The binder covers a surface of β-strands, loops and short helical stretches on a GreA/GreB family elongation factor from Paraburkholderia. It is a 120-residue nanobody that approaches this surface mainly through its CDR2 and CDR3 loops. All structures and binding effects described here are model predictions, not experimental findings.

Target sequence: MKKKKICYLTELEVARLTKFAAEPALAHQRQPLLDELLEHAAIVDAHEIARNVVTIGSQVVLLDEQTGESMTWTVVYPPQADVAHGRLNVFSPAGHALLGAKRGEHIHFTTPGGVQKAMKVDKILYQPEAANDTAS

Starting binder: EVQLVESGGGLVQPGGSLRLSCAASGFTFSEYAIAWFRQAPGKEREFVAESINPNFIYYGASVVGRFTMSRDDSKNTVYLQMNSLRAEDTAVYYCAAFPWQDFPTEFQYWGQGTLVTVSS

Predicted starting complex, target first:
């Protein structure tokens, strides 16, 4: 079993993730994902989170180093999800694996069709915390 | 009711080409990842291609470079262009739709399949 790395989350993210994970119809599916994130989480102030950490609202480029293919996603809370416009639900397998990851880190997730992927967090194009609070 | 209907299967010689279609109804197509799978007799179902959205499509290793998937969300239709067909491509090909929102995939949908036979 692989050792989990520290996942940096802001206080606001934890509060909102907890709210969405508690929704009755989805809690059975979401609560285990939240528990996994929190098991190794370091909770920090939004002003103190490093620029190289993927947060909610961050736009990131993922790279498959074996194929050279890349994808660009913005990680969002469930109400803002829109896969066609690149907004990735944080509770999806890819979103869950991506939140709290650092630039340069490899994440692993299963696609909706059941294919396992390993991708590098290649770039963080936008992070709300680094861009100033008024942007988020 | 949600339905996925594959078409375009048939008999083709090695080296030939076929184009499969999958027409969907009863759901918002753009909110789903759409995938092609195939199953040859006596074998496990094999991943062929998946379109997460119109701009991101990836392929199984056995078909990369030979098959091309495309997706037209405005027509609720996906296509699989199969070139350079080989005998080992003989299978029933299935279209499937998977929601992107959350796990689990209890709202996944599958077509009934279309047979592709590649024989010399």
């Amino acid at each position: 079993m692989k050792k989990k790395k520290i996942c940096y989350l802001t206080e606001l993210e934890v509060a909102r993730l907890t709210k969405f994970a508690a929704e009755p119809a989805l809690a059975h599916q979401r609560q285990p994902l939240l528990d996994e994130l929190l098991e190794h989480a370091a909770i920090v102030d939004a002003h103190e989170i490093a620029r190289n950490v993927v947060t909610i609202g961050s736009q990131v480029v993922l790279l498959d180093e074996q194929t050279g293919e890349s994808m660009t996603w913005t990680v969002v809370y469930p109400p803002q999800a829109d896969v066609a416009h690149g907004r990735l639900n944080v509770f999806s397998p890819a979103g869950h694996a991506l939140l709290g990851a650092k630039r340069g880190e490899h994440i692993h997730f299963t696609t909706p069709g059941g294919v396992q992927k390993a991708m590098k967090v290649d770039k963080i194009l936008y992070q709300p915390e680094a861009a100033n609070d008024t942007a988020s | 009711e949600v339905q996925l209907v594959e078409s375009g299967g048939g008999l083709v010689q090695p080296g030939g080409s076929l184009r499969l279609s999958c027409a969907a109804s009863g759901f918002t197509f753009s909110e789903y990842a759409i995938a092609w799978f195939r199953q040859a007799p006596g074998k496990e179902r094999e991943f062929v291609a998946e379109s997460i959205n119109p701009n991101f499509i990836y392929y199984g290793a056995s078909v990369v470079g030979r098959f091309t998937m495309s997706r037209d969300d405005s027509k609720n239709t996906v296509y699989l262009q199969m070139n350079s067909l080989r005998a080992e491509d003989t299978a029933v090909y299935y279209c499937a739709a998977f929601p992107w929102q959350d796990f689990p995939t209890e709202f996944q949908y599958w077509g009934q399949g279309t047979l592709v036979t590649v024989s010399s």

Numbering is sequential along each chain and follows no antibody scheme. All substitutions are in the binder, and each variant is built on and compared with the reference, the best design up to that point.

Thr105Gly, in CDR3, is predicted to be about neutral for binding. Thr105 has no persistent contact with the target, so its side chain may have little to contribute. The variant's placement on the target is uncertain, however, and the starting design remains the reference.

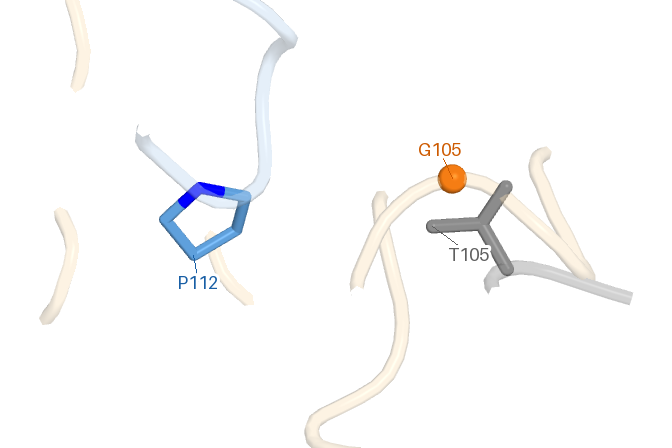
Thr105Gly near target Pro112, with the old side chain in gray, the new one in orange and target residues in blue. Only one of the repeated predictions is pictured each time, with dashes for its possible hydrogen bonds; a bond that most other predictions lack is treated as absent in the text.

The binder bearing Phe98Tyr/Phe103Leu is predicted to engage the target less tightly than the reference does. In CDR3, Phe98 rests against target Pro112 and Gly113, and Phe103 against target Pro93. An added hydroxyl or a lost ring could disturb this nonpolar packing, but the variant has no reliable pose and the two effects cannot be separated.

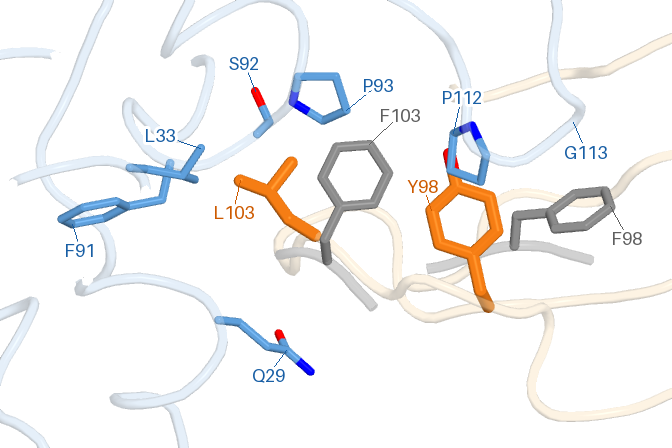
Phe98Tyr/Phe103Leu with target Gln29, Pro93, Pro112 and Gly113.

For this binder, Asn53Thr helps predicted binding and is carried forward. In CDR2, Asn53 only grazes target Trp73 and Val83, whereas threonine settles against Trp73, whose ring may suit its methyl group better than an amide. Binder Gln101 also gains contact with target Val83. Against these gains, binder Ile52 leaves Trp73, and binder Glu31 approaches the like charge of target Asp82.

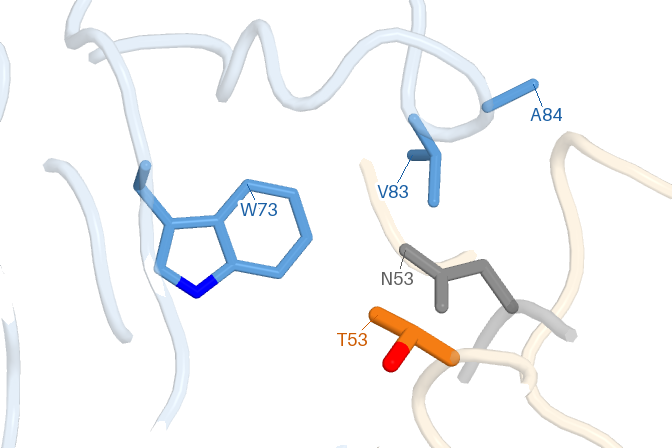
Asn53Thr with target Trp73, Val83 and Ala84.

Introducing Phe56Asp should make binding weaker. The CDR2 ring lies against target Glu69, Met71 and Met119. Aspartate would offer the methionines little nonpolar surface and could repel Glu69, although the variant cannot be placed with confidence.

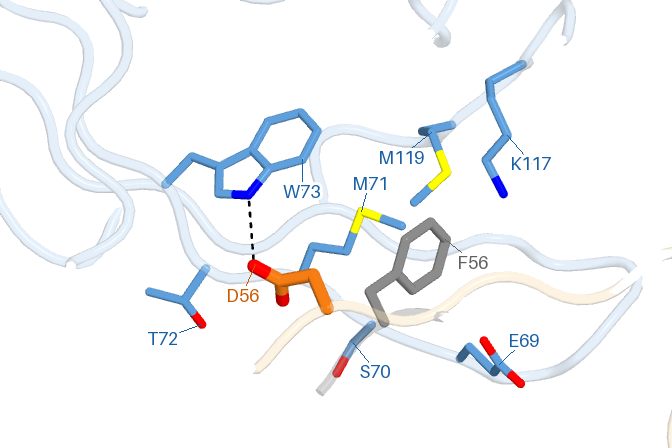
Phe56Asp with target Glu69, Met71 and Met119.

Thr53Val/Gln101Arg is a large setback for predicted binding. In the reference, Thr53 contacts target Trp73, and Gln101 in CDR3 contacts target Ala81 and Val83. Valine removes a hydroxyl, while arginine brings length and charge to two small nonpolar residues. With no dependable pose, either could be responsible.

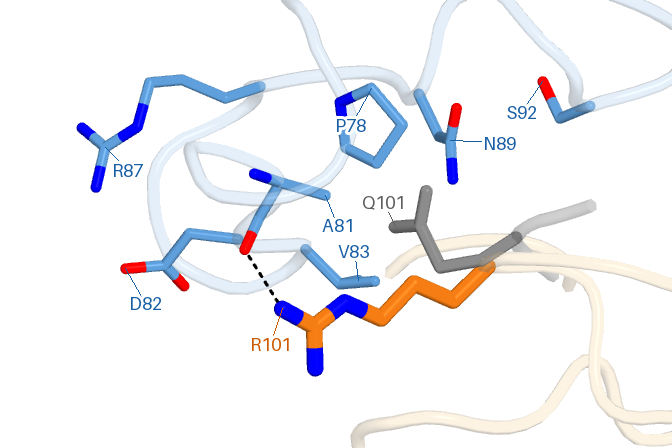
Gln101Arg with target Ala81, Asp82 and Val83.

By the model's reckoning, Glu50Arg/Tyr58Phe is a much weaker binder than the reference. In CDR2, Glu50 hydrogen-bonds to target Thr111 and the Gly113 backbone, while Tyr58 lies against target Val115. Arginine cannot accept hydrogen bonds as glutamate does, a plausible cause, but Tyr58 loses its hydroxyl at the same time and the new contacts are unresolved.

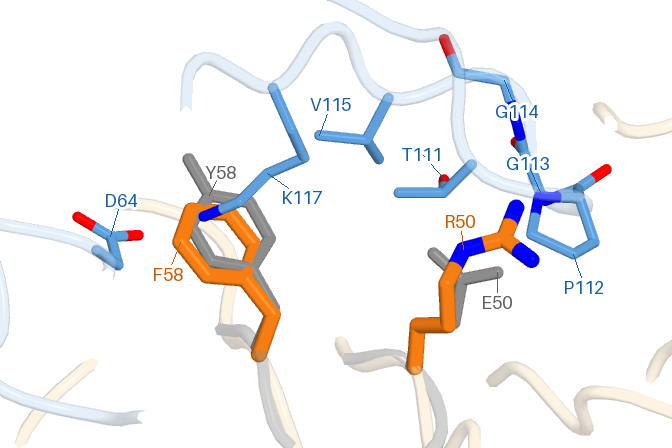
Glu50Arg/Tyr58Phe laid onto the earlier design's pose, with target Thr111, Gly113 and Val115.

Phe56Leu counts as a loss for predicted binding. Leucine preserves nonpolar character beside target Glu69, Met71 and Met119, yet yields no well-defined pose. Together with the aspartate result, this suggests that the site favors the size or flat face of the ring, beyond hydrophobicity alone.

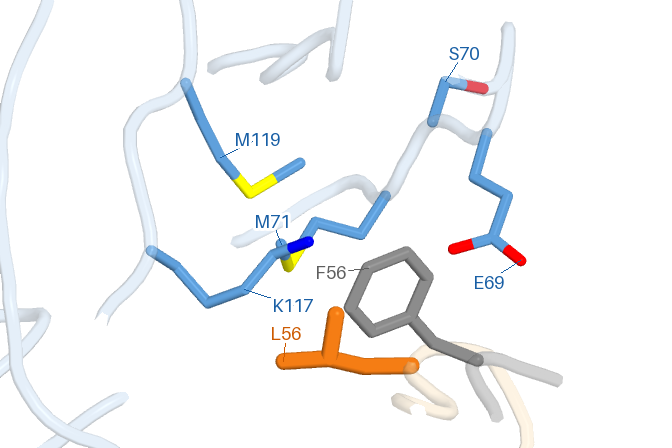
Phe56Leu with target Glu69, Met71 and Met119.

The binder bearing Phe98Met/Gln101Glu is expected to engage the target far less tightly than the reference does. Methionine replaces the rigid ring on target Pro112 and Gly113 with a flexible chain. Glutamate adds negative charge at the contact with target Ala81 and Val83, next to Asp82. Either might be costly, and the pose is too uncertain to tell.

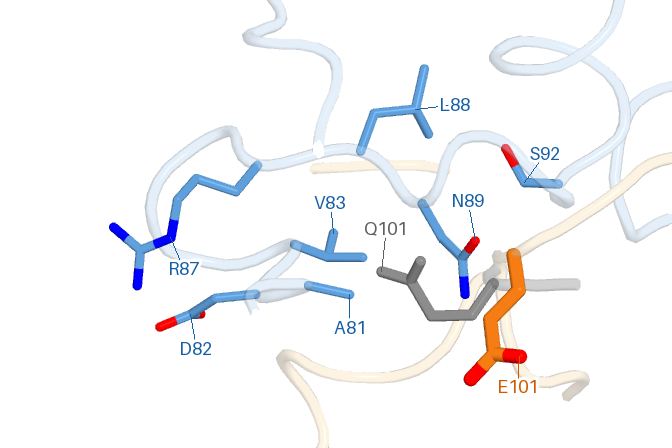
Gln101Glu laid onto the earlier design's pose, with target Ala81, Asp82 and Val83.

Gln101Ala/Asp102Ser strongly hinders predicted binding. Asp102 in CDR3 forms a salt bridge with target Arg30 and a hydrogen bond with target Asn89. Serine cannot supply the charge, and alanine shortens the side chain facing target Ala81 and Val83. Both losses may matter, though no trustworthy pose is available.

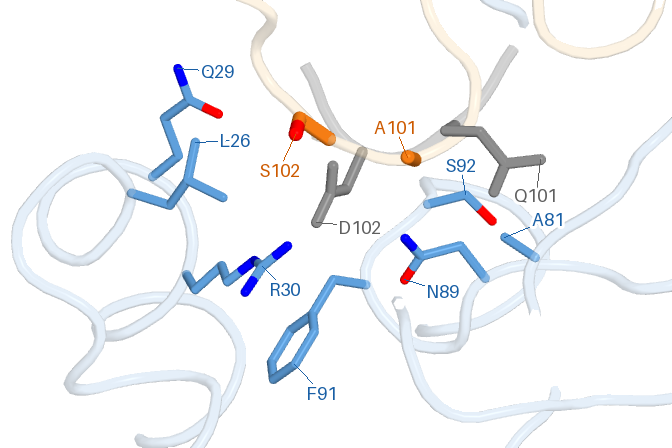
Gln101Ala/Asp102Ser with target Arg30, Ala81 and Asn89.

Adding Ile52Gln/Asp102Leu should make binding much weaker. Glutamine makes the CDR2 contact with target Thr111 polar, and leucine can pair with neither Arg30 nor Asn89 of the target. The variant's position is undetermined. Both variants lacking Asp102 fare badly, consistent with a need for its carboxylate, but neither isolates it.

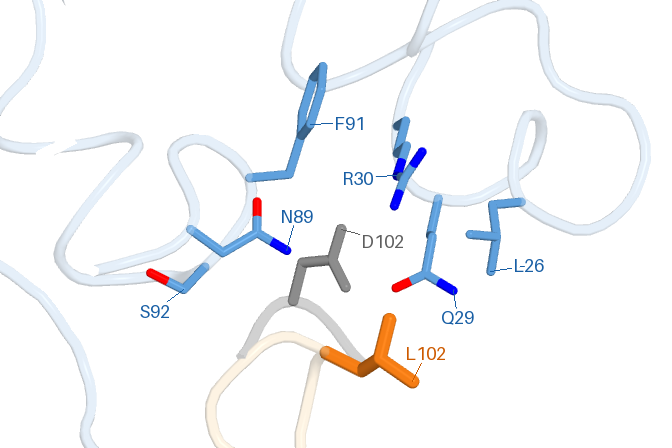
Asp102Leu with target Arg30 and Asn89.

Introduced into this binder, Ile52Leu/Phe103Tyr is an improvement for predicted binding, and the pair enters the reference. Leu52 keeps the contact with target Thr111 and also reaches Met71. Phe103, which by this stage lies against target Leu26, Gln29 and Arg30, gives way to a tyrosine that hydrogen-bonds to the backbone of target Pro78. The gain could come from the broader packing, the new bond or both.

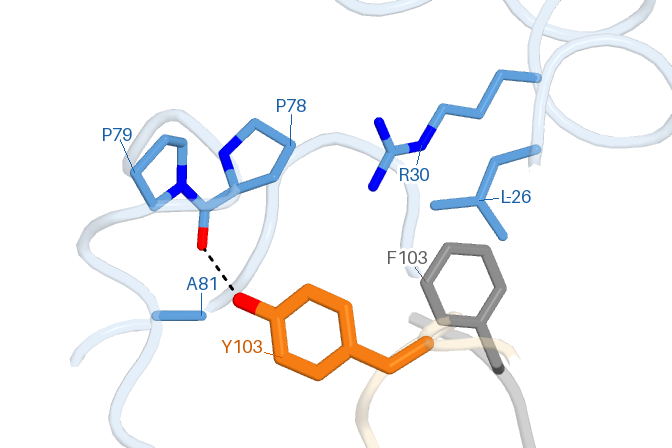
Phe103Tyr, with the old binder laid onto the new pose, beside target Leu26, Arg30 and Pro78.

In the model, Glu50Gln is a weaker binder than the reference. Glutamine retains the hydrogen bond to target Thr111, but its backbone partner changes from Gly113 to Pro112. This target loop appears to prefer a carboxylate, with two accepting oxygens, to a neutral amide of similar shape.

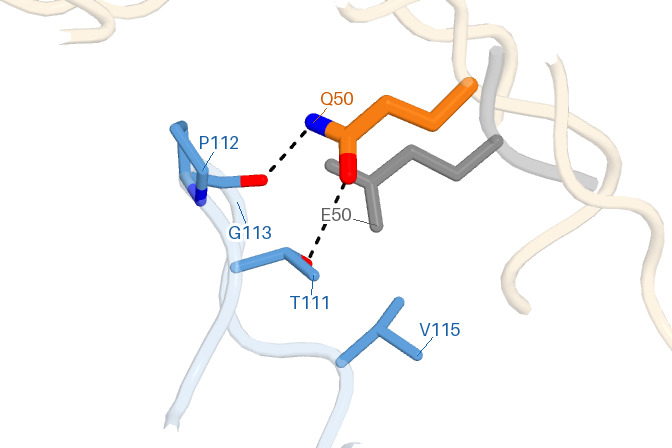
Glu50Gln with target Thr111, Pro112 and Gly113.

Trp100Tyr rates as unfavorable for predicted binding. In CDR3, both residues contact target Trp73, Val83, Leu88 and Pro112, but the smaller, more polar tyrosine probably fills this hydrophobic site less well. Elsewhere, binder Phe56 loses contact with target Asp64, and binder Tyr58 with target Val115.

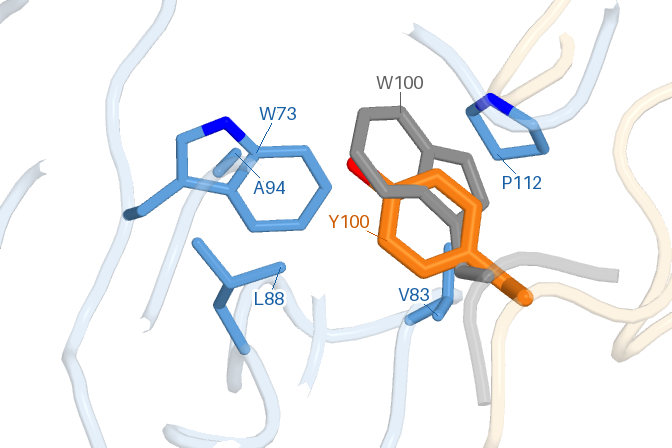
Trp100Tyr with target Trp73, Val83, Leu88 and Pro112.

The binder bearing Tyr58Leu is predicted to engage the target far more tightly than the reference does, and it becomes the new reference. Leucine and tyrosine both lie against target Val115 and Lys117, so the contacts do not explain the gain. A compact aliphatic side chain may simply fit the valine and the lysine's hydrocarbon stem better.

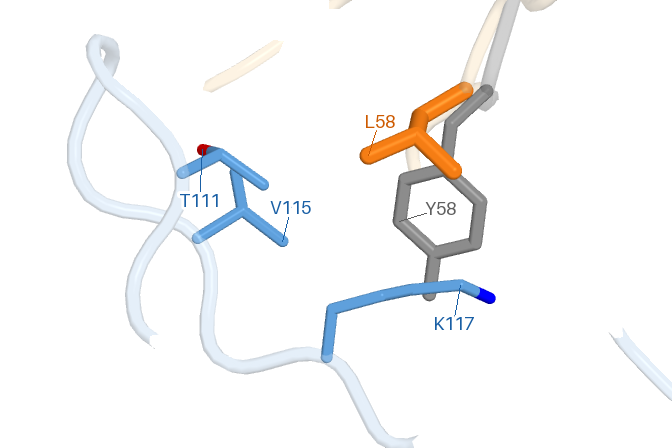
Tyr58Leu with target Val115 and Lys117.

For this binder, Ser30Tyr/Phe98Leu greatly hinders computed binding. In CDR1, Ser30 only brushes target Val83 and Ala84. Tyr30 packs against Ala84, as binder Pro54 now does, but binder Glu31 loses its packing and backbone hydrogen bond with Val83 and moves away from target Asp82. Leu98 keeps target Pro112 but loses Gly113. Either substitution could account for the decline.

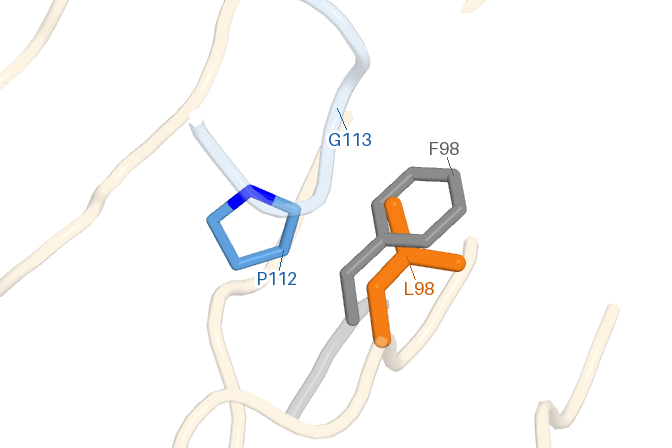
Phe98Leu with target Pro112 and Gly113.

The reversion Thr53Asn should make binding weaker. Thr53 now contacts target Met71 and Trp73, whereas asparagine moves to target Val83 and hydrogen-bonds to its backbone. The pose shifts: binder Pro54 and Phe56 gain contacts, but binder Glu31 loses its backbone hydrogen bonds to target Val83 and Ala84. The new bond apparently does not repay these losses, in line with the earlier preference for threonine.

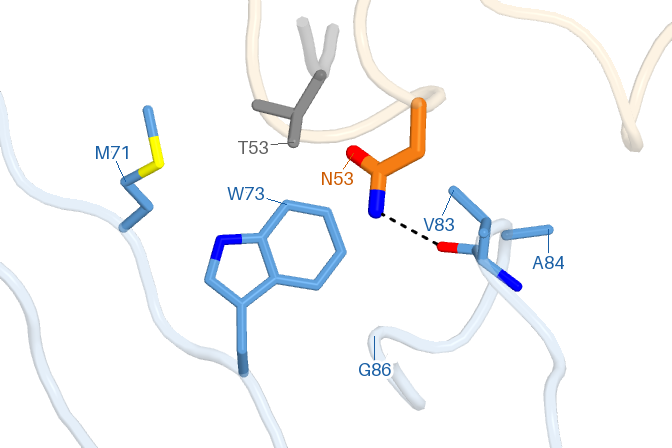
Thr53Asn with target Met71, Trp73, Val83 and Ala84.

Ile57Pro is a major setback for predicted binding. Both residues only skim target Glu69, so the effect is probably indirect, with proline constraining the CDR2 backbone. Binder Leu52 and Thr53 both lose target Met71, and binder Asp102 loses a backbone hydrogen bond to target Gln29. Binder Tyr103 gains a contact with target Pro93, which does not appear to compensate.

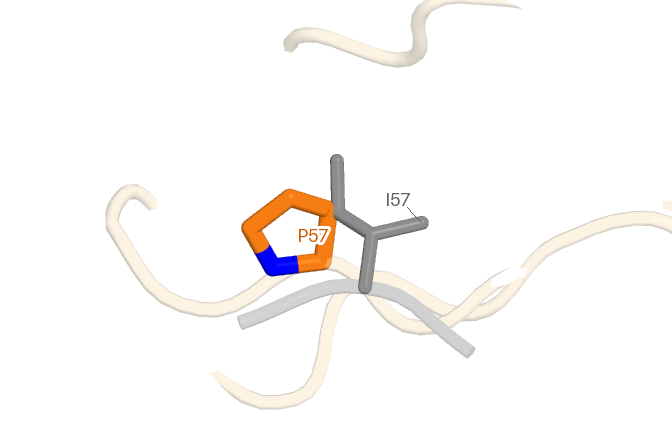
Ile57Pro, with no target residue close enough to be drawn.

By the model's reckoning, Phe98Val is a weaker binder than the reference. Like leucine, valine keeps target Pro112 but loses Gly113. Binder Phe47, Glu50 and Phe56 gain contacts, while binder Leu52 and Thr53 leave target Met71 and binder Glu31 loses its bond to the target Ala84 backbone. This single substitution suggests that phenylalanine covers the target loop in a way a smaller side chain cannot.

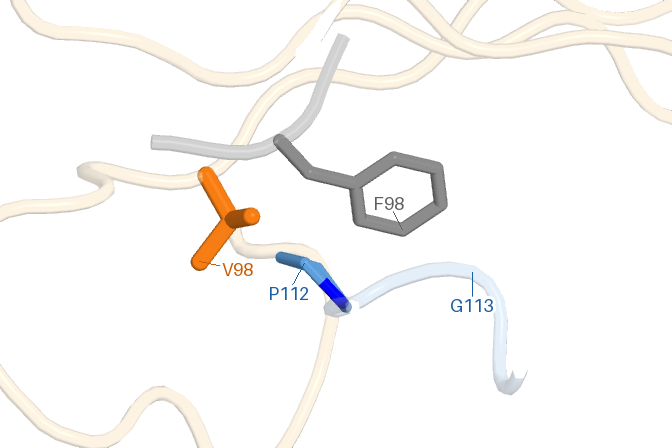
Phe98Val with target Pro112 and Gly113.

The best design overall carries Ile52Leu/Asn53Thr/Tyr58Leu/Phe103Tyr. It is predicted to bind far better than the starting design, and its interface is modelled with confidence.

Final binder: EVQLVESGGGLVQPGGSLRLSCAASGFTFSEYAIAWFRQAPGKEREFVAESLTPNFILYGASVVGRFTMSRDDSKNTVYLQMNSLRAEDTAVYYCAAFPWQDYPTEFQYWGQGTLVTVSS

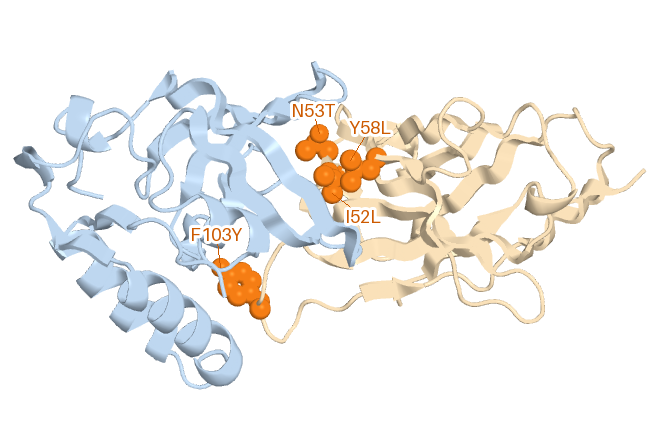
The whole final complex, with the target in pale blue, the binder in pale orange and side chains that differ from the start as orange spheres.

The predictions favor three aromatic anchors on the binder: Trp100 among target Trp73, Val83, Leu88 and Pro112; Phe98 over target Pro112 and Gly113; and Phe56 against target Met71, Met119 and their neighbors. Around these, they favor compact side chains, namely Leu58 on target Val115 and Lys117, and Thr53 on target Met71 and Trp73. Leu52 and Tyr103 are supported only as a pair.

The preferred polar contacts use two binder carboxylates, Glu50 at target Thr111 and the Gly113 backbone, and Asp102 at target Arg30 and Asn89. The case for Asp102, like that for keeping Gln101, rests on combined substitutions. The predictions argue against shrinking the aromatic anchors, removing either carboxylate's charge or placing proline at binder position 57, where even a residue with little direct contact appears to support the CDR2 packing.